# Antibody variants against a CRM domain protein

The target was a CRM domain-containing protein from Bacillales. Its binding site centred on a glutamate-rich helix that also carried a methionine and an arginine, with neighbouring loops, a second helix and a strand around it.

Target sequence: MLTGPQKRFLRKEAHGLQPIFQVGKGGVNPNMVSQISDALLARELLKVSVLQNCEVPKEEVAEMLSERTGSELVQLIGRTIILYKESHKNKQIELP

Starting antibody Fv: VH: QVQLQESGPGLVKPSQTLSLTCSFSGFSSPSDRLAFGWIRQPSGKGLEWLAYISSSGNTYYNPSLKSRLTISKDTSKNQVSLKITSVTAADTAVYFCARLLNLLMDYWGQGTLVTVSS VL: DIQMTQSTSSLSASVGDRVTITCRASQRIDSYLAWYQQKPGKAVKLLIYYASKLQSGVPSRFSGSGSGTDYTLTISSLQQEDFATYFCQQFLRLPFTFGQGTKLEIK

Modelled complex:
């Protein structure tokens, strides 16, 4: 579980990132979970956007993604989800 | 060895609050990273999901029981609790706790029967 | 809410039989489907997850298949210990929902 200072640090690190995944009408599917997991292994920190036509509440999408990928939910702001997962293979972020 | 054990009052009178406790042990992950849920089964009937508390501490409830449910986790005691307010005979069931891993209920307790009767 | 339907409430079979149990979701669940085994007085046991993946410690005679809305659990050669009630469950969306169960009885 991330501490408050760690979340603040990760929010700053995520500032310039663009969402690389979009969750559409049907919500989260297994292929998307697999792709996000691979991206977290490569990058540790990424953004996901929840499209306006998504029928699943954005808070539920954020929870489902975090739990299914085994990642930490750094922030849900507007319709943008920020996820973090330490990658032992590709470690890039040193948390405070 | 992984263990989950439900504990409850056995008998509760209508309109009272039902309190259930699940004691857990044997998981390799720290208690503050474990997710848990509650499921019930009325006699001879199917399973009904009630609530879960996520690994990050967020709580989610079955809307069919509206605001009558409260789930909580006490990591210092390795316990998960469920409260159901204003019980009726419809709340008579066997109550199970379960560990959730990636939202899968991969370990369940044996269940505890709660009867609501005047 | 996503309703899960198991059209057969009970099924009689003999040791050695091949048995299939079906489950239908009211909308697509994209293989977010689990199968559970329940015996009286025992903890419920996860058998299959993501529609077709076998949980650790579950015998290989159990298998799952399906996609979209239609899913099946298959037991290839029934053993005495397999007589139980079987439930499907979707875990795509909250609230999580279960099928009504299929009781497998000794013929």
């Amino acid at each position: 579980m991330l501490t408050g200072p760690q979340k603040r640090f990760l929010r700053k690190e995520a500032h310039g990132l663009q969402p690389i995944f979009q969750v559409g009408k049907g919500g989260v599917n297994p292929n998307m979970v697999s792709q996000i997991s691979d991206a977290l292994l490569a990058r540790e920190l990424l953004k996901v956007s929840v499209l306006q036509n998504c029928e699943v509440p954005k808070e539920e999408v954020a929870e489902m993604l975090s739990e299914r990928t085994g990642s930490e939910l750094v922030q849900l702001i507007g319709r943008t989800i920020i996820l973090y997962k330490e990658s032992h293979k590709n470690k890039q972020i040193e948390l405070p | 060895q992984v263990q989950l054990q439900e504990s409850g009052p056995g008998l509760v009178k209508p309109s009272q609050t039902l309190s259930l406790t699940c004691s857990f042990s044997g998981f390799s992950s720290p208690s503050d990273r474990l997710a848990f849920g509650w499921i019930r089964q009325p006699s001879g009937k199917g399973l009904e999901w009630l609530a879960y508390i996520s690994s990050s501490g967020n709580t989610y409830y079955n809307p069919s029981l509206k605001s009558r449910l409260t789930i909580s986790k006490d990591t210092s005691k390795n316990q998960v609790s469920l409260k159901i307010t204003s019980v009726t005979a419809a709340d008579t069931a066997v109550y199970f706790c379960a560990r959730l891993l990636n939202l899968l209920m991969d370990y369940w307790g044996q269940g505890t029967l709660v009867t609501v009767s005047s | 809410d996503i309703q899960m339907t198991q059209s057969t409430s009970s099924l009689s079979a003999s040791v050695g039989d091949r048995v299939t149990i079906t489950c239908r979701a009211s909308q697509r669940i994209d293989s977010y489907l689990a199968w559970y085994q329940q015996k009286p007085g025992k903890a419920v046991k996860l058998l299959i997850y993501y529609a077709s993946k076998l949980q650790s410690g579950v015998p290989s005679r159990f298998s799952g298949s399906g996609s979209g809305t239609d899913y099946t659990l298959t037991i290839s050669s029934l053993q005495q210990e397999d007589f139980a009630t079987y439930f499907c469950q979707q875990f795509l969306r909250l609230p999580f929902t279960f099928g009504q169960g299929t009781k497998l009885e000794i013929k």

Every structure and binding outcome described here was computed rather than measured. Numbering is sequential along each chain, not by an antibody scheme. Each design was built on and compared with the best so far, called the reference.

## 1. Heavy-chain positions 60 and 102

The design with tryptophan in place of heavy-chain Tyr60 and lysine in place of heavy-chain Asn102 was set against the starting antibody, and its predicted binding was far superior. The tyrosine had rested against target Glu63, whereas the larger tryptophan also covered Glu59 and Glu60. The lysine lay against target Arg68, as the asparagine had. Broader coverage of the helix plausibly helped, although this design did not separate the substitutions. Both were carried forward.

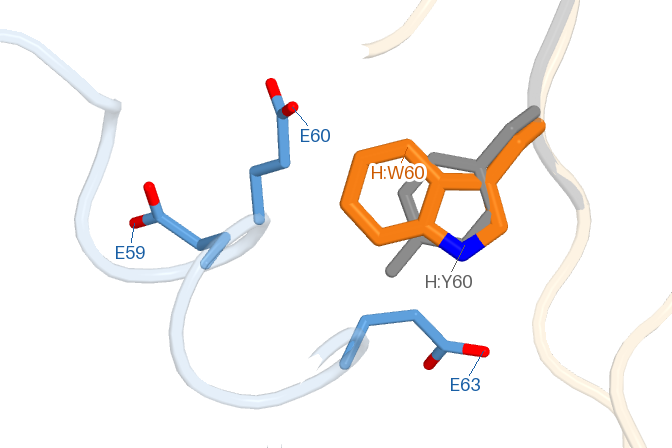
Tryptophan (orange) in place of heavy-chain Tyr60 (gray), with target Glu59, Glu60 and Glu63 (blue). The close-ups each come from a single predicted structure, whose polar contacts are dashed; the text goes by what most predictions agree on, which may be fewer bonds.

## 2. Heavy-chain position 103 and light-chain position 91

With arginine in place of heavy-chain Leu103 and tryptophan in place of light-chain Phe91, predicted recognition of the target was about equal to that of the reference. The leucine had touched target Met64, Glu67 and Arg68. The arginine formed salt bridges to target Glu60 and Glu63 but sat near the like charge of Arg68. Meanwhile, light-chain Arg93 lost its salt bridge, and heavy-chain Ser54 and Asn58 lost their hydrogen bonds. The tryptophan preserved a backbone hydrogen bond to target Arg68. Gains and losses may have cancelled, and neither substitution was kept.

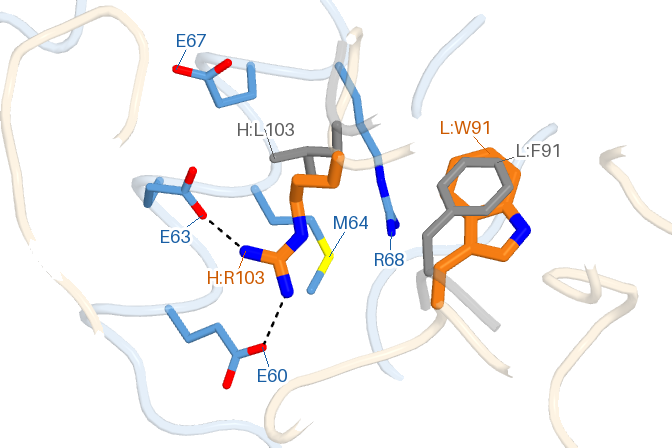
Arginine in place of heavy-chain Leu103 and tryptophan in place of light-chain Phe91, with target Glu60, Glu63, Met64, Glu67 and Arg68.

## 3. Light-chain position 30

When proline was present in place of light-chain Asp30, the antibody's modelled hold loosened greatly. This CDR-L1 aspartate had only grazed target Asn29 and Pro30, yet the variant could not be placed reliably on the target. Those contacts did not explain the loss, and the reference stood.

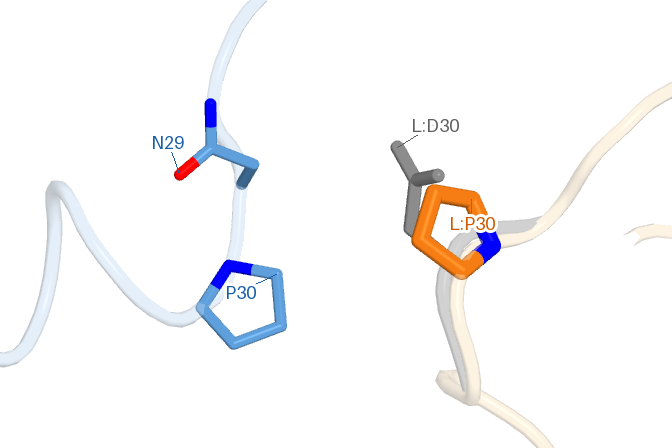
Proline in place of light-chain Asp30, overlaid on the reference pose, with target Asn29 and Pro30.

## 4. Heavy-chain position 60 and light-chain position 93

With asparagine in place of both heavy-chain Trp60 and light-chain Arg93, predicted affinity fell steeply. The tryptophan had covered target Glu59, Glu60 and Glu63, while the arginine had touched target Val56 and formed a salt bridge with Glu60. No dependable pose emerged. Short, neutral asparagine probably could replace neither the broad ring nor the charge, though the loss could not be divided between them. Both substitutions were dropped.

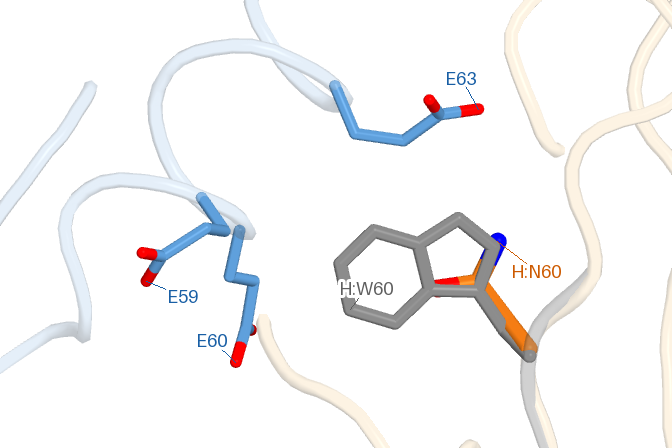
Asparagine in place of heavy-chain Trp60, overlaid on the reference pose, with target Glu59, Glu60 and Glu63.

## 5. Heavy-chain positions 56 and 104

The design with glutamine in place of heavy-chain Ser56 and isoleucine in place of heavy-chain Leu104 was predicted to be strongly affinity-enhancing. The CDR-H2 serine had scarcely reached target Met1 and Glu67. The longer glutamine lay against target Glu72 and hydrogen-bonded to Ser66 and the Leu73 backbone, although heavy-chain Ser54 lost its bond to target Glu63. Neither residue at heavy-chain position 104 made steady target contact, so glutamine was the likelier, though unproven, contributor. Both substitutions entered the reference.

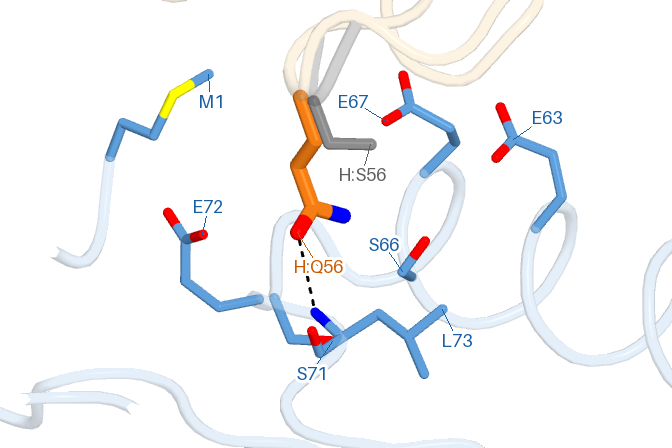
Glutamine in place of heavy-chain Ser56, with target residues including Ser66, Glu72 and Leu73.

## 6. Heavy-chain position 54 and light-chain position 32

Set against the reference, the design with asparagine in place of heavy-chain Ser54 and tryptophan in place of light-chain Tyr32 showed inferior predicted binding. The tryptophan kept the tyrosine's contacts with target Asn29, Pro30 and Arg68 and added Val28 and Val33. The asparagine gained a hydrogen bond to target Glu67. However, heavy-chain Ser55 lost its backbone bond to that glutamate, and heavy-chain Gln56 lost contacts with target Glu72 and Leu73. Disturbing CDR-H2 may have outweighed the additions, and neither substitution was retained.

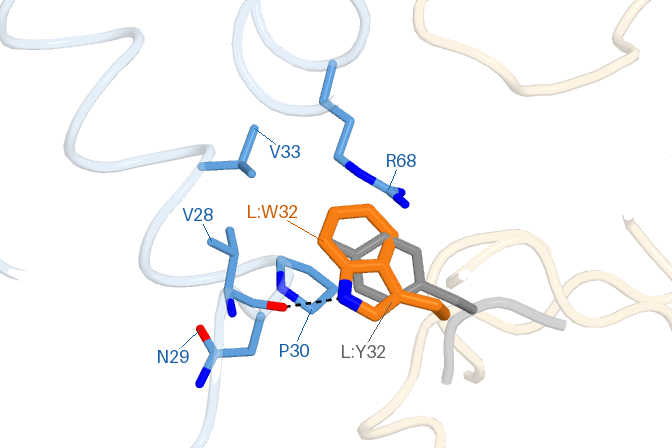
Tryptophan in place of light-chain Tyr32, with target Val28, Asn29, Pro30, Val33 and Arg68.

## 7. Heavy-chain position 32 and light-chain position 30

In the design with glycine in place of heavy-chain Asp32 and serine in place of light-chain Asp30, predicted recognition was far poorer than in the reference. The heavy-chain aspartate had only brushed target Met1, and the light-chain one target Gly26, Asn29 and Pro30. The variant's placement was uncertain, and such marginal contacts offered no explanation. Both aspartates stayed.

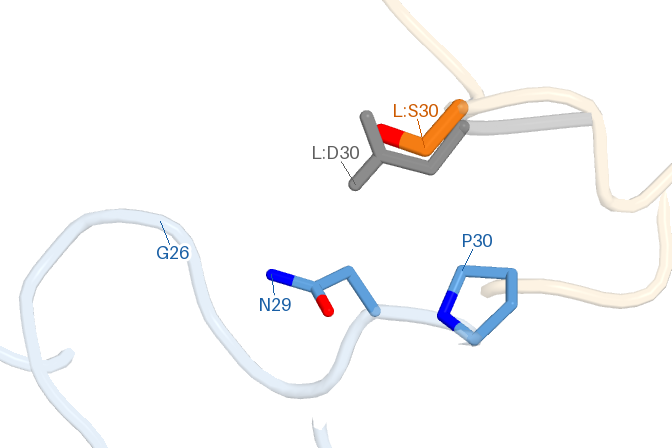
Serine in place of light-chain Asp30, overlaid on the reference pose, with target Gly26, Asn29 and Pro30.

## 8. Heavy-chain positions 55 and 102

Once alanine stood in place of heavy-chain Ser55 and glutamine in place of heavy-chain Lys102, the computed hold loosened sharply. The serine had bonded to target Glu67 through both backbone and side chain, and the lysine had lain against target Arg68. No trustworthy complex was obtained. Losing either the hydroxyl or a positive charge near the acidic helix could have mattered. The reference was unchanged.

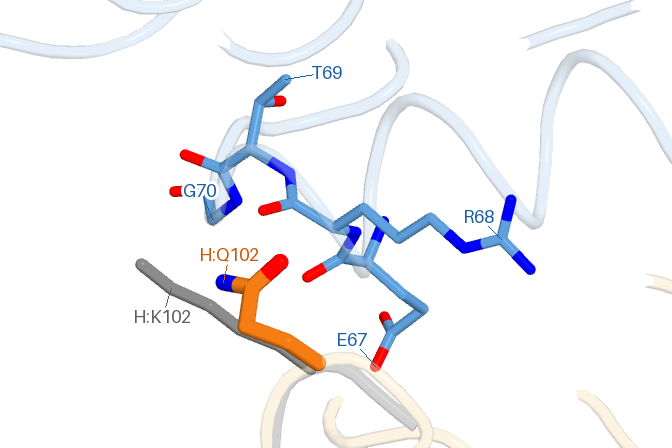
Glutamine in place of heavy-chain Lys102, overlaid on the reference pose, with target Glu67, Arg68, Thr69 and Gly70.

## 9. Heavy-chain position 60

With tyrosine in place of heavy-chain Trp60, predicted affinity fell a long way. Both residues touched and hydrogen-bonded to target Glu63, but tyrosine no longer covered Glu59 and Glu60. This reversal isolated the value of tryptophan, probably the fit of its larger ring against the glutamates' nonpolar stems. Tryptophan remained.

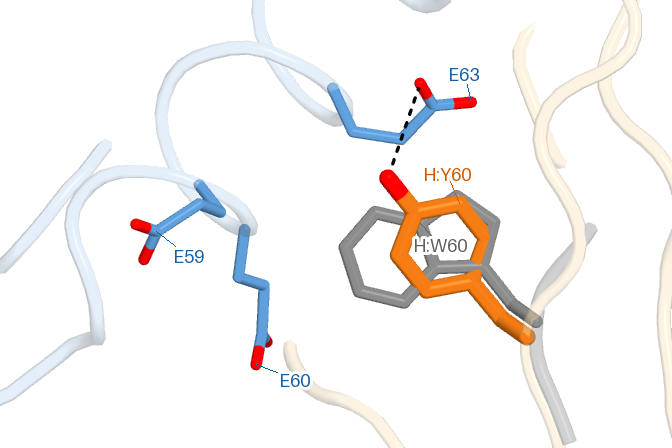
Tyrosine in place of heavy-chain Trp60, with target Glu59, Glu60 and Glu63.

## 10. Heavy-chain position 57 and light-chain position 94

The design with aspartate in place of both heavy-chain Gly57 and light-chain Leu94 was computed to be strongly affinity-lowering. The glycine had made only faint contact with target Met1. The leucine had nestled against target Glu60 and Met64, with a backbone hydrogen bond to the former. No reliable pose resulted. Repulsion from the acidic helix, lost hydrophobic contact and reduced loop flexibility were all possible causes. Both substitutions were discarded.

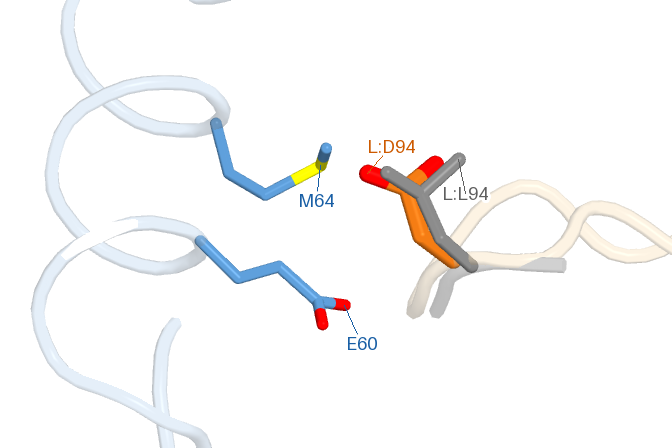
Aspartate in place of light-chain Leu94, overlaid on the reference pose, with target Glu60 and Met64.

## 11. Light-chain position 30

The design with asparagine in place of light-chain Asp30 was compared with the reference, and its predicted binding was far inferior. It had no well-defined pose, and the aspartate's slight contacts with target Gly26, Asn29 and Pro30 gave no reason why. Proline, serine and the similarly sized asparagine all lacked its negative charge, which may have supported the loop's shape or the overall electrostatics. Aspartate was kept.

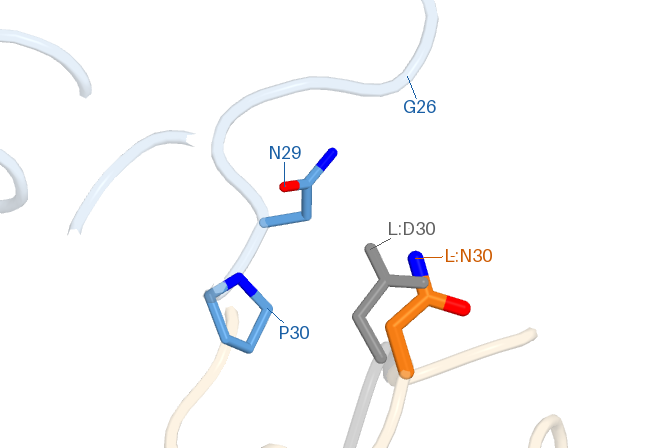
Asparagine in place of light-chain Asp30, overlaid on the reference pose, with target Gly26, Asn29 and Pro30.

## 12. Heavy-chain position 52

In the design with histidine in place of heavy-chain Tyr52, modelled recognition roughly matched that of the reference. The smaller ring gave up packing against target Glu63 but kept the hydrogen bond, suggesting that this bond was the more important role. Other contacts were both gained and lost, and the substitution was not adopted.

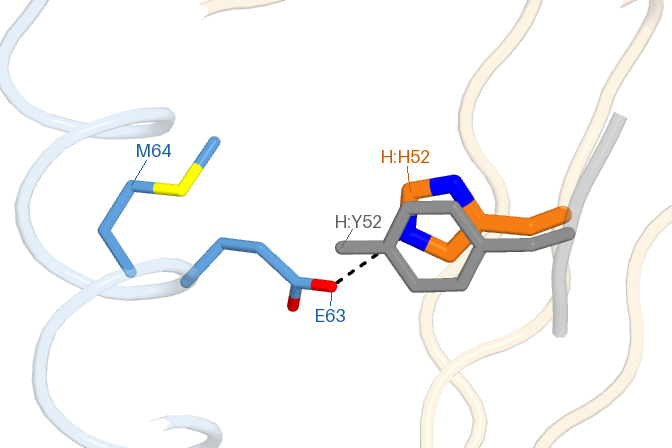
Histidine in place of heavy-chain Tyr52, with target Glu63 and Met64.

## 13. Light-chain position 92

When serine was present in place of light-chain Leu92, the predicted hold tightened. Both residues bonded to target Arg68 through the CDR-L3 backbone, and heavy-chain Asn58 lost a hydrogen bond to target Glu63, so the contacts did not explain the gain. A small polar residue may have better suited a position where the backbone made the contact. Serine was carried forward.

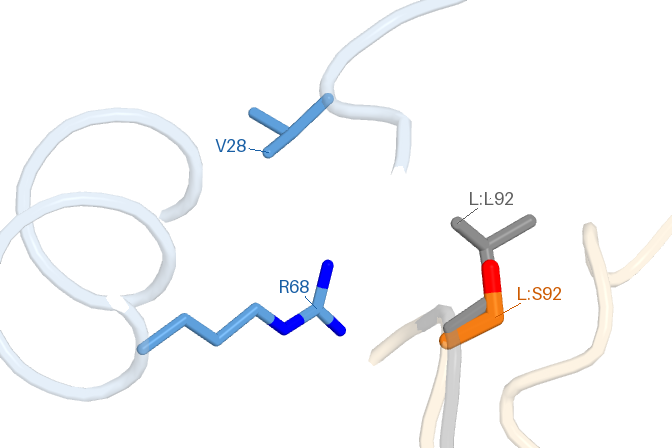
Serine in place of light-chain Leu92, with target Val28 and Arg68.

## 14. Heavy-chain positions 56 and 60

With serine in place of heavy-chain Gln56 and phenylalanine in place of heavy-chain Trp60, predicted affinity fell. Serine only skimmed target Met1, forfeiting glutamine's hydrogen bonds to target Ser66 and the backbones of Ser71 and Leu73. Phenylalanine still touched target Glu59 and Glu63 but missed Glu60 and lacked tryptophan's hydrogen-bond donor. Either substitution could have contributed, and neither was kept.

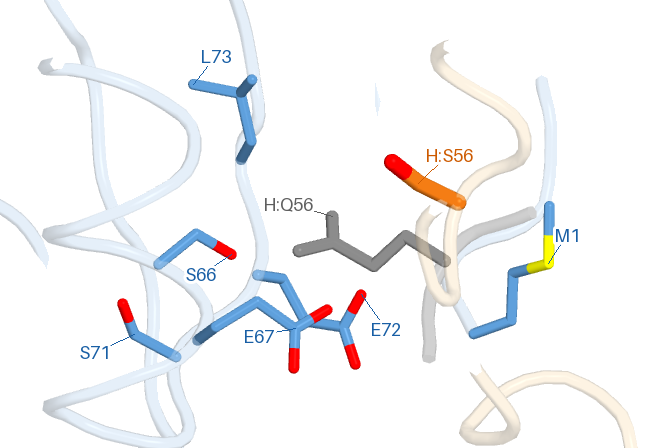
Serine in place of heavy-chain Gln56, with target residues including Met1, Ser66, Ser71, Glu72 and Leu73.

## 15. Heavy-chain position 56 and light-chain position 31

The design with serine in place of heavy-chain Gln56 and aspartate in place of light-chain Ser31 was predicted to be strongly affinity-lowering. The pose shifted, and glutamine's hydrogen bonds gave way to a glancing contact with target Glu63. Light-chain position 31 made no steady target contact before or after. The result fitted an anchoring role for glutamine without excluding an effect of the added charge. The reference stood.

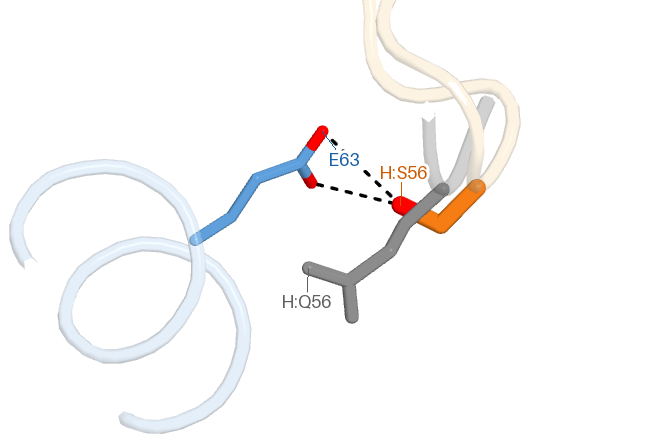
Serine in place of heavy-chain Gln56, with target Glu63 and the reference antibody overlaid on the new pose.

## The resulting antibody

Design 13 was the best overall, with far better predicted binding than the start. It carried the new heavy-chain residues Gln56, Trp60, Lys102 and Ile104, together with light-chain Ser92.

Final sequence: VH: QVQLQESGPGLVKPSQTLSLTCSFSGFSSPSDRLAFGWIRQPSGKGLEWLAYISSQGNTWYNPSLKSRLTISKDTSKNQVSLKITSVTAADTAVYFCARLLKLIMDYWGQGTLVTVSS VL: DIQMTQSTSSLSASVGDRVTITCRASQRIDSYLAWYQQKPGKAVKLLIYYASKLQSGVPSRFSGSGSGTDYTLTISSLQQEDFATYFCQQFSRLPFTFGQGTKLEIK

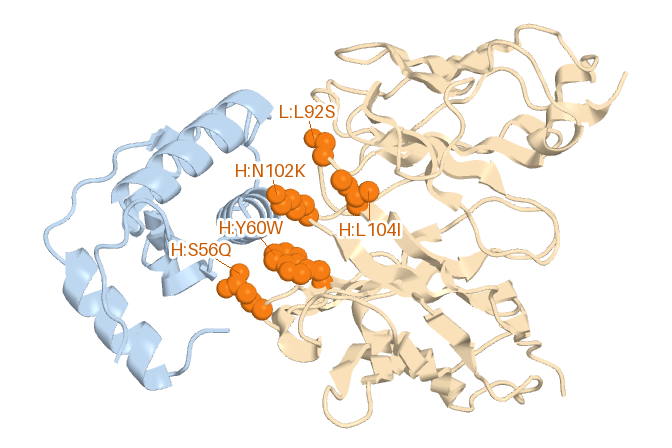
The whole final complex, with the target pale blue, the antibody pale orange and side chains that differ from the start as orange spheres.

## What the predictions favored

Along the target's acidic helix, the predictions favored a broad ring at heavy-chain position 60, where tryptophan far outperformed tyrosine. Hydrogen-bond donors complemented it: tyrosine or histidine at heavy-chain position 52 for target Glu63, and heavy-chain Ser55 for target Glu67. A long polar side chain at heavy-chain position 56 reached the adjoining strand, although glutamine there was never tested alone.

In the favored interface, heavy-chain Leu103 and light-chain Leu94 gave target Met64 hydrophobic partners, and light-chain Arg93 paired with target Glu60. Target Arg68 was enclosed by heavy-chain Lys102 and Leu103, light-chain Tyr32 and the backbone of light-chain positions 91 and 92, with serine preferred to leucine at the latter.

The predictions argued against replacing light-chain Asp30, however peripheral it looked, or shrinking heavy-chain Trp60. Paired substitutions also cautioned against adding acidic residues around this site and against gaining contacts at the expense of the CDR-H2 hydrogen bonds.